User: The target is the CRISPR-associated endonuclease Cas2 from the Patescibacteria group, possibly just one domain of it: MEKLEEKIAQRARREKIQQKITLAIFRLTARNARAALAPEAVLRKHLFPESTRGTLTRRLRQAVRRLEQKGLVQWKKGVQGWSATLTEKGMAHAEKLHAAEHIRIRVPKTWDGKWRIVMFDIWESRRLMRDKLRLALQKAGFRRIQNSVWICPFDCEELVAFLRVDLRLGGGVIYLIAEGIENDQKLRQWFGL
The starting design is a 63-residue minibinder: MYTEEEQRAIILEAVLELLVENEQQPNPNKPTEKQIKKLKKVMKAVGLKNEDEFIKEIESIFS

Structure prediction before any mutation:
Amino acid sequence: MEKLEEKIAQRARREKIQQKITLAIFRLTARNARAALAPEAVLRKHLFPESTRGTLTRRLRQAVRRLEQKGLVQWKKGVQGWSATLTEKGMAHAEKLHAAEHIRIRVPKTWDGKWRIVMFDIWESRRLMRDKLRLALQKAGFRRIQNSVWICPFDCEELVAFLRVDLRLGGGVIYLIAEGIENDQKLRQWFGL
Amino acid sequence: MYTEEEQRAIILEAVLELLVENEQQPNPNKPTEKQIKKLKKVMKAVGLKNEDEFIKEIESIFS
Repeated sequence: MEKLEEKIAQRARREKIQQKITLAIFRLTARNARAALAPEAVLRKHLFPESTRGTLTRRLRQAVRRLEQKGLVQWKKGVQGWSATLTEKGMAHAEKLHAAEHIRIRVPKTWDGKWRIVMFDIWESRRLMRDKLRLALQKAGFRRIQNSVWICPFDCEELVAFLRVDLRLGGGVIYLIAEGIENDQKLRQWFGL
Repeated sequence: MYTEEEQRAIILEAVLELLVENEQQPNPNKPTEKQIKKLKKVMKAVGLKNEDEFIKEIESIFS
């Protein structure tokens, strides 16, 4: 059990770093999906000591190779050396990541007294999508009441609509607006309401 | 003097190295103060004028 949990955590960290690299390439190349490794001689003094660069460069190359194996990135040799660029599949993936960061729960000046609940029933065969949904809800600030029941005091309709399409959840996700919940004092305290 | 495309490529390489380095940090979702200082040095070295705006964009990538 403990070794299985460590393996799941390592996989999640690996997927997260891959997402960050993909998003960085997308945003910092002005969404032209191009990245170039600068000539080493020009940048050596200002980036990293050569000993540090050697170690991190190996780890970076390994991470980019995993993206290449997924068809998200390709290497191209240019005049200034090798560069990693996003493929069409990589661009589509990066656009989803970028859109997800721009869909956020708006916190109003005053709470309307209503609770928003996300309930889901996702088959075991789609466990990866269920785990992604849980991570997205946690990152968005939802509180878990049960494994498949999450709550937030603020309007989440756009986020839930995005996640339903992005994760292909269909009718496996239900979004509820409750006029109130009896004995919600602990929930209010948890959300600072 | 570097073009805007060259500036971004240099900064991208620096950001990618820091992302991989930060994977081993206690909080991998936030760049350290040391990492931010390194990024500012790179940005100044390549002639970037709007460092604070770029730092905010980069911080969002880490999160």
Where do they meet?

Advisor: The binder's first helix lies along a largely hydrophobic target surface that includes Ile21, Leu28, Leu43, Leu47 and Leu60, while its third helix reaches the target's Lys20 and Arg27. Every structure and outcome here is computed, and none is measured. Each variant is compared with the parent sequence, the best design up to that point.

User: Would one expect changing the binder's glutamate 13 to phenylalanine to weaken binding?

Advisor: No, far better binding is predicted. Glu13, in the first helix, holds a charge against the target's Leu37 and Leu47. Phe13 instead settles among the target's Ala36, Ala38, Leu43, Leu56, Trp75, Trp82 and Ala84. An aromatic ring probably suits this pocket because it buries nonpolar surface without stranding a charge. This variant becomes the parent sequence.

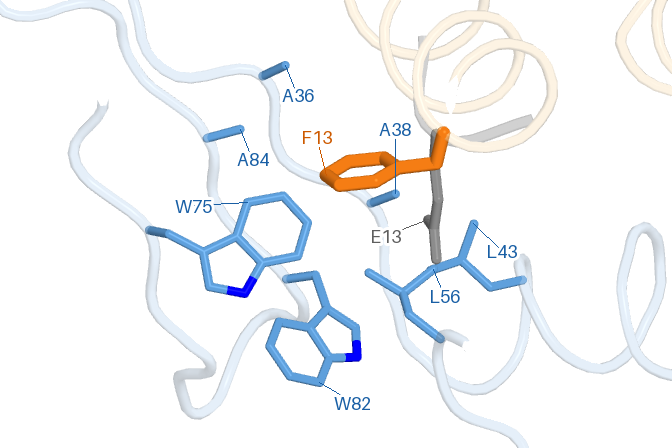
Glutamate 13 to phenylalanine, with the old side chain gray, the new one orange, and the target's Ala36, Ala38, Leu43, Leu56, Trp75, Trp82 and Ala84 blue. The close-ups each come from a single predicted structure, whose polar contacts are dashed; the text goes by what most predictions agree on, which may be fewer bonds.

User: Is alanine 14 to leucine worth keeping?

Advisor: Yes, predicted binding improves. Both side chains touch the target's Leu47, but the longer leucine plausibly covers it more fully. The binder's Lys38 also gains a hydrogen bond to that residue's backbone. Leu14 joins Phe13 in the parent sequence.

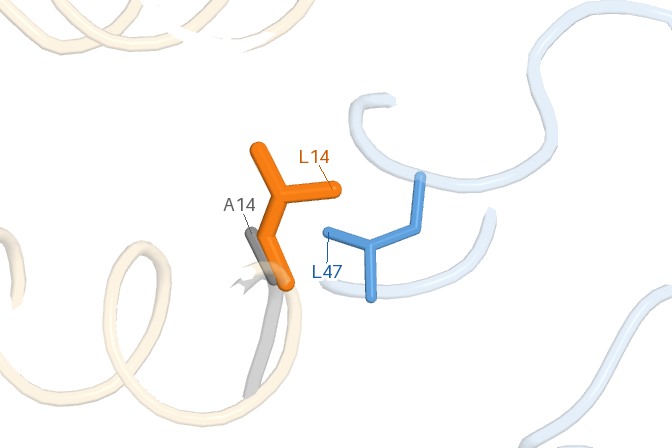
Alanine 14 to leucine, beside the target's Leu47.

User: Should proline 28 to tyrosine bind worse than the parent sequence?

Advisor: Yes, it is predicted to bind worse. This binder loop position keeps its backbone hydrogen bond to the target's Lys20, and tyrosine adds contact with the target's Arg13. The contacts don't explain the decline, though losing proline's rigidity may loosen the loop. Proline stays.

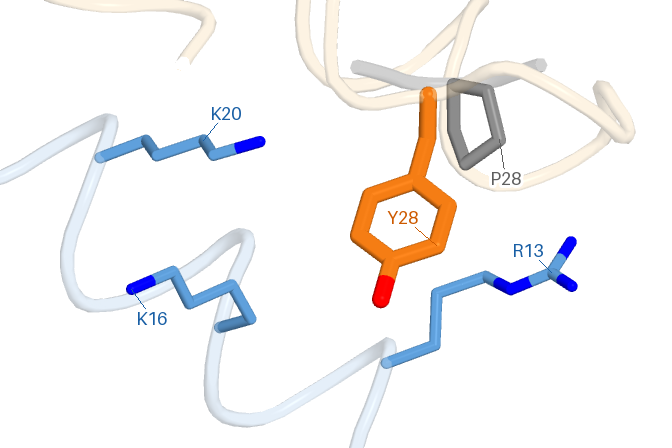
Proline 28 to tyrosine, with the target's Arg13, Lys16 and Lys20.

User: Is the glutamine 24 to tryptophan variant expected to bind less well?

Advisor: Yes, much weaker binding is predicted. Gln24, late in the binder's first helix, only grazes the target's Arg59. With tryptophan, the binder cannot be placed reliably, so the cause is uncertain. A bulky ring may simply not fit here.

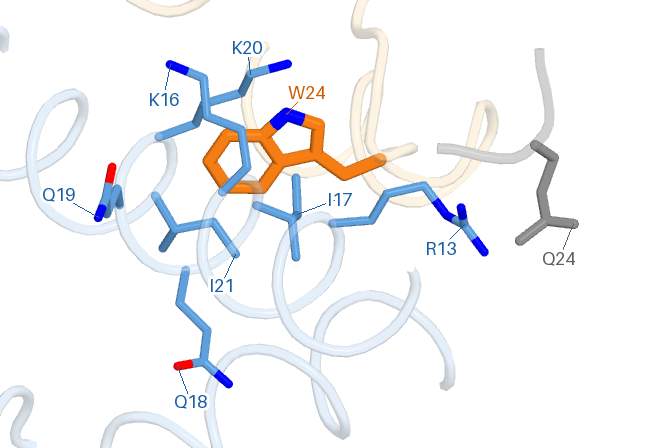
Glutamine 24 to tryptophan, overlaid on the parent's pose, near the target's Arg13 and Lys16 through Ile21.

User: Would valine 15 to tyrosine be worth adopting?

Advisor: No, predicted binding falls sharply. The binder's Val15 rests against the target's Leu28, whereas the tyrosine variant has no dependable modelled position. The space between the helices may be too tight for a ring.

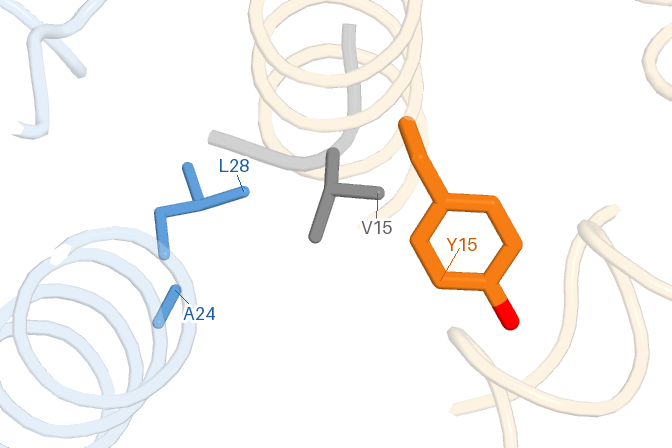
Valine 15 to tyrosine, near the target's Ala24 and Leu28.

User: Should phenylalanine 13 to valine bind worse?

Advisor: Yes, far worse, by prediction. Valine touches the target's Leu43 and Leu47 but loses the rest of the pocket, including Trp75 and Trp82. Being hydrophobic is apparently not enough without the ring's size and reach.

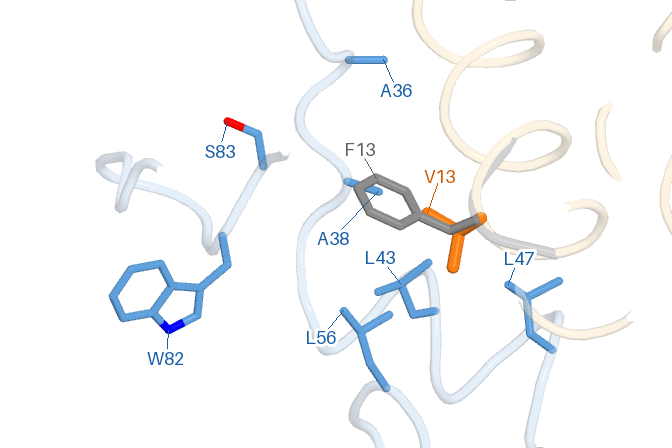
Phenylalanine 13 to valine, with the target's Ala36, Ala38, Leu43, Leu47, Leu56, Trp82 and Ser83.

User: Would one expect valine 15 to alanine to bind less well?

Advisor: No, comparable binding is expected. Alanine only brushes the target's Leu28, and the binder's Leu19 loses contact with the target's Ile21, at little apparent cost. Together with tyrosine, this suggests that staying small matters more here than making contact. The parent sequence keeps valine.

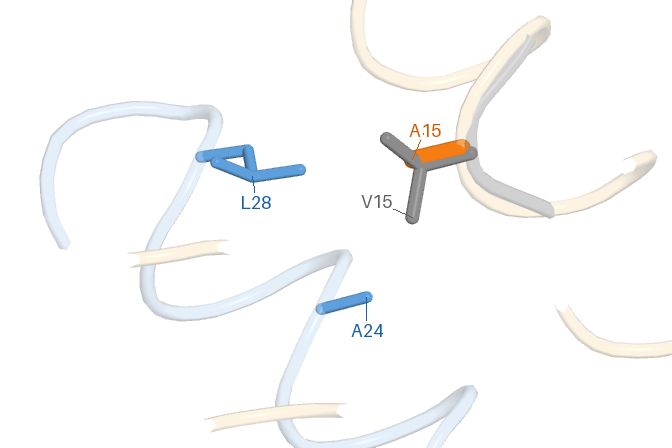
Valine 15 to alanine, near the target's Ala24 and Leu28.

User: Is there any benefit in taking phenylalanine 13 to glutamate, the starting residue?

Advisor: No, predicted binding declines steeply. Glutamate forms a salt bridge with the target's Arg44 but gives up the ring's pocket contacts, and the binder's Tyr2 loses its hold on the target's His46. An ion pair seems a poor exchange for a filled hydrophobic pocket.

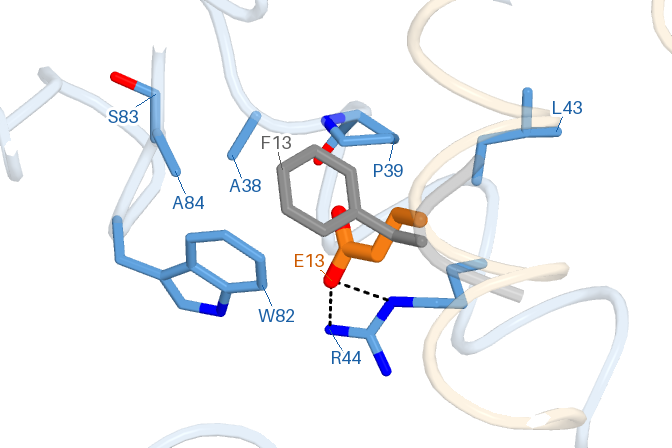
Phenylalanine 13 to glutamate, with the target's Ala38, Pro39, Leu43, Arg44, Trp82, Ser83 and Ala84.

User: Should isoleucine 10 to lysine fall below the parent sequence?

Advisor: Yes, its predicted binding is far worse. Ile10, in the binder's first helix, lies against the target's Val42 and His46. Lysine leaves both for a salt bridge with the target's Glu40, and the binder's Tyr2 loses them too. The new polar contacts probably cannot make up for that lost packing.

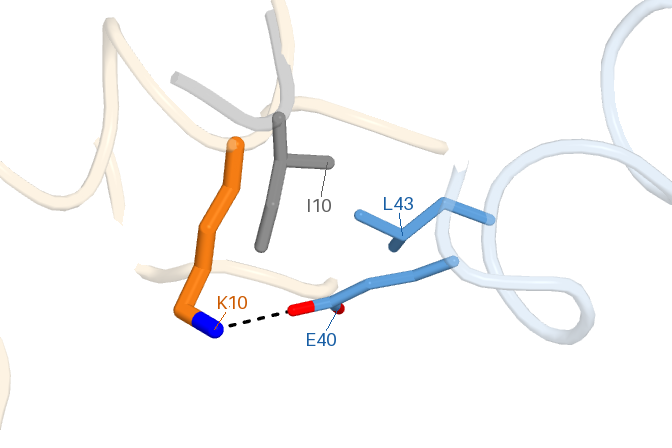
Isoleucine 10 to lysine, with the parent overlaid on the new pose, beside the target's Glu40 and Leu43.

User: Would one anticipate a loss from leucine 16 to alanine?

Advisor: Yes, a large loss of binding is predicted. The binder's Leu16 spans the target's Ile21 and Leu60, while alanine reaches only Leu60. The binder's Phe13 also loses the target's Ala36 and Ala84, so the shorter side chain may both leave a gap and unsettle the ring.

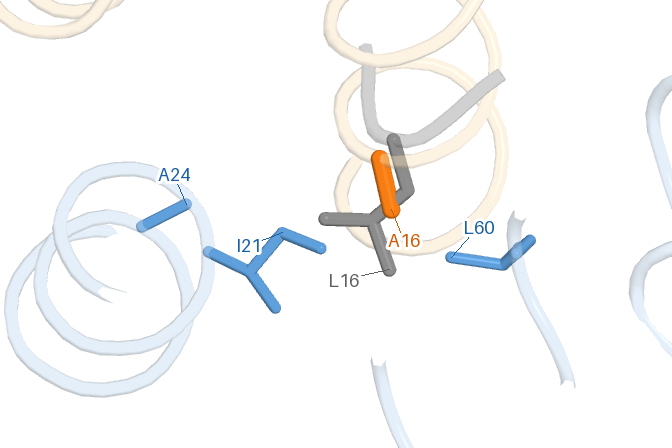
Leucine 16 to alanine, with the target's Ile21, Ala24 and Leu60.

User: Would isoleucine 10 to asparagine be worth keeping?

Advisor: No, modelled binding drops greatly. Asparagine trades firm contact with the target's Val42 and His46 for glancing contact with its Ala38, Pro39, Leu43 and Leu47. The binder's Tyr2 again loses its grip. A polar amide seems ill suited to these mostly nonpolar surroundings.

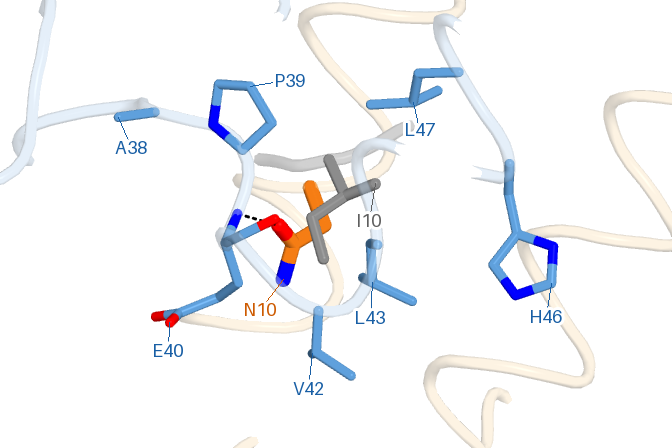
Isoleucine 10 to asparagine, with the target's Ala38, Pro39, Glu40, Val42, Leu43, His46 and Leu47.

User: Should phenylalanine 13 to arginine bind worse?

Advisor: Yes, it is predicted to bind far worse. Arginine lies along the target's Leu37, Leu43 and Leu56 and hydrogen-bonds to the backbone of its Thr55, but misses both tryptophans. Length evidently cannot substitute for a nonpolar ring.

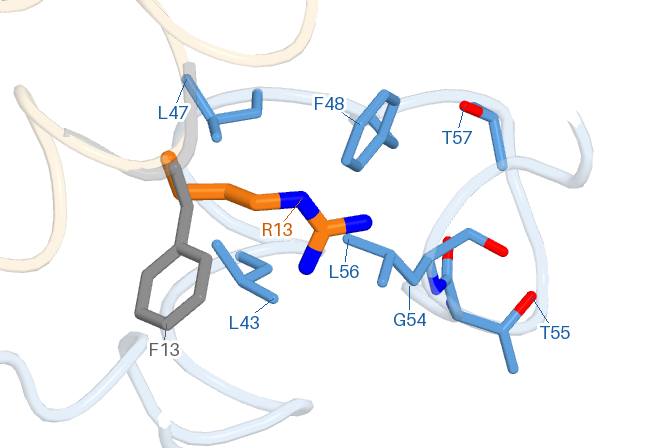
Phenylalanine 13 to arginine, with the target's Leu43, Leu47, Phe48 and Gly54 through Thr57.

User: Would one expect isoleucine 10 to threonine to bind less well?

Advisor: Yes, weaker binding is predicted, though the loss is milder than with lysine or asparagine. Threonine keeps the target's Val42, but both it and the binder's Tyr2 lose the target's His46. Its branched shape probably preserves part of isoleucine's fit.

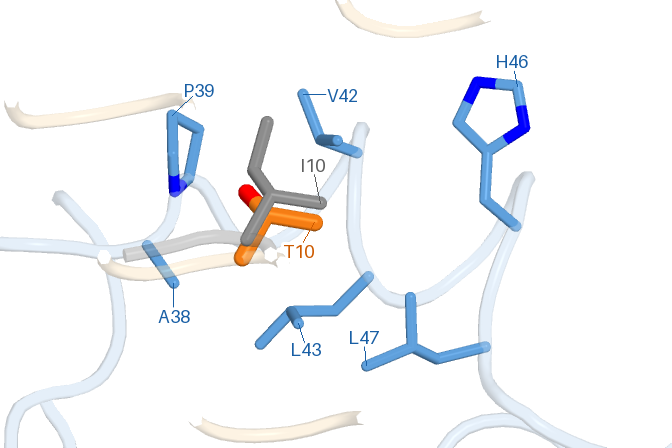
Isoleucine 10 to threonine, with the target's Ala38, Pro39, Val42, Leu43, His46 and Leu47.

User: Is asparagine 50 to valine worth adopting?

Advisor: Not especially; predicted binding hardly changes. Neither residue in this binder loop makes lasting contact with the target. Elsewhere, the binder's Glu5 gains contacts while its Leu12 and Phe13 lose some, with no clear net effect. Asparagine stays.

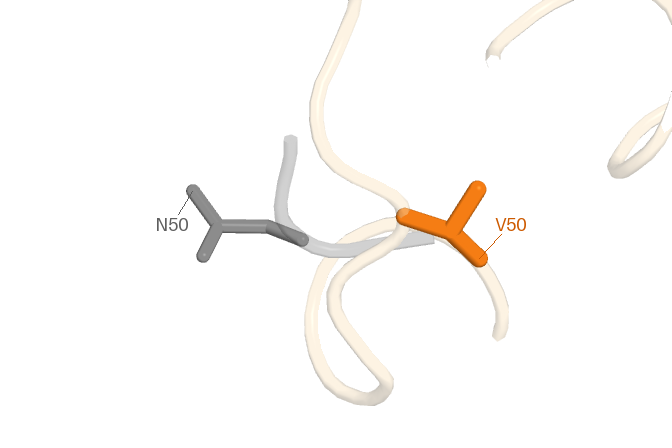
Asparagine 50 to valine, with no target residue close enough to draw.

User: Should leucine 12 to alanine bind worse than the parent sequence?

Advisor: Yes, far worse binding is predicted. The binder's Leu12 fits against the target's Ala24, Ile25 and Leu28, and alanine retains only Leu28. The binder's Phe13 also shifts away from the target's Ala36 and Trp75, suggesting that this leucine helps seat the helix.

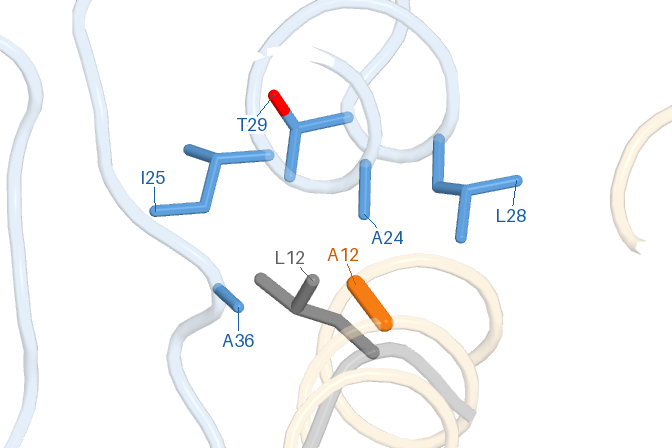
Leucine 12 to alanine, with the target's Ala24, Ile25, Leu28, Thr29 and Ala36.

User: Is the alanine 45 to glutamine variant predicted to bind less well?

Advisor: No, similar binding is expected. Ala45, in the binder's second helix, skims the target's His46, and glutamine forms a hydrogen bond to it. At the interface's edge, that bond may be worth little more than the bonds to water it replaces. The replacement is not carried forward.

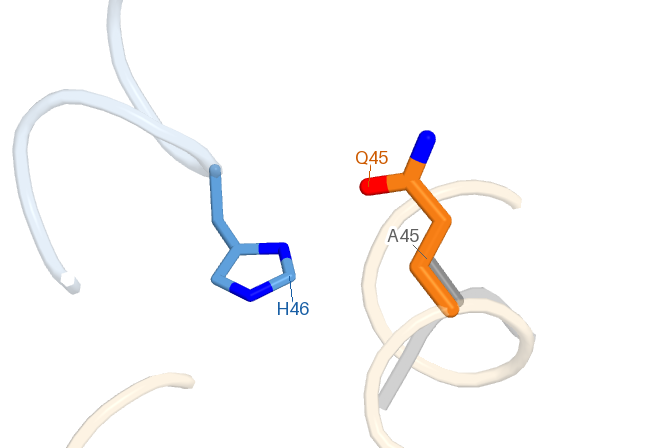
Alanine 45 to glutamine, beside the target's His46.

User: Would valine 15 to tryptophan be worth keeping?

Advisor: No, predicted binding declines sharply. Valine's contact with the target's Leu28 gives way to a complex with no trustworthy arrangement. Since tyrosine behaves alike and alanine is tolerated, crowding is the likeliest cause.

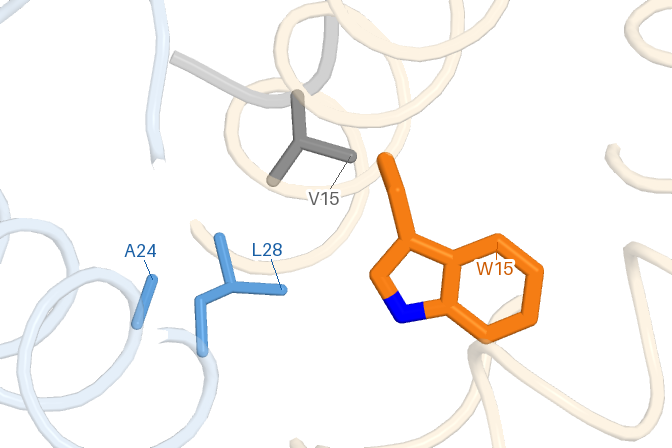
Valine 15 to tryptophan, near the target's Ala24 and Leu28.

User: Which design comes out best overall?

Advisor: The one carrying glutamate 13 to phenylalanine and alanine 14 to leucine. It is predicted to bind far better than the starting design, with a confidently modelled interface.
Its sequence is: MYTEEEQRAIILFLVLELLVENEQQPNPNKPTEKQIKKLKKVMKAVGLKNEDEFIKEIESIFS

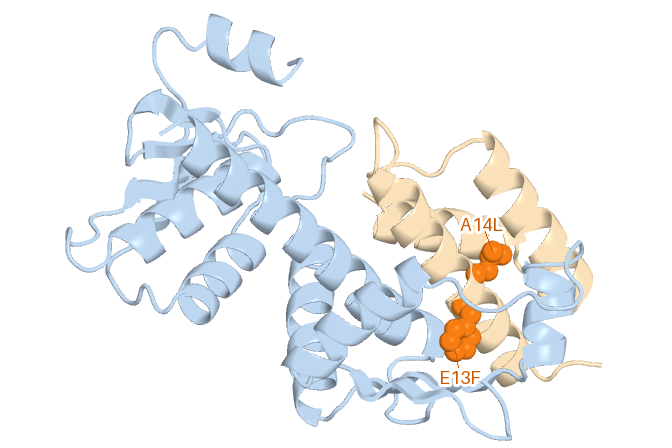
The final complex, with the target pale blue, the binder pale orange, and the replaced side chains, Phe13 and Leu14, as orange spheres.

User: What does this target want from a binder?

Advisor: The predictions favor a closely fitted hydrophobic face on the binder's first helix. At its center is Phe13, filling the target pocket lined by Leu43, Leu56, Trp75 and Trp82. Around it, they favor isoleucine at binder position 10 against the target's Val42 and His46, and leucines at 12, 14 and 16 against the target's Ile25, Leu47 and Ile21, respectively. Binder position 15 does best small, as valine or alanine.

Hydrogen bonds from the binder's Glu17 to the target's Thr57, and from its Asn29 to the target's Lys20, persist in the final model, though no variant tests them. The replacements at binder positions 45 and 50 make little predicted difference.

The predictions disfavor charged or polar residues at binder positions 10 and 13, even when they form salt bridges. They also argue against shrinking 12, 13 or 16, placing large rings at 15 or 24, and exchanging the loop's Pro28 for tyrosine.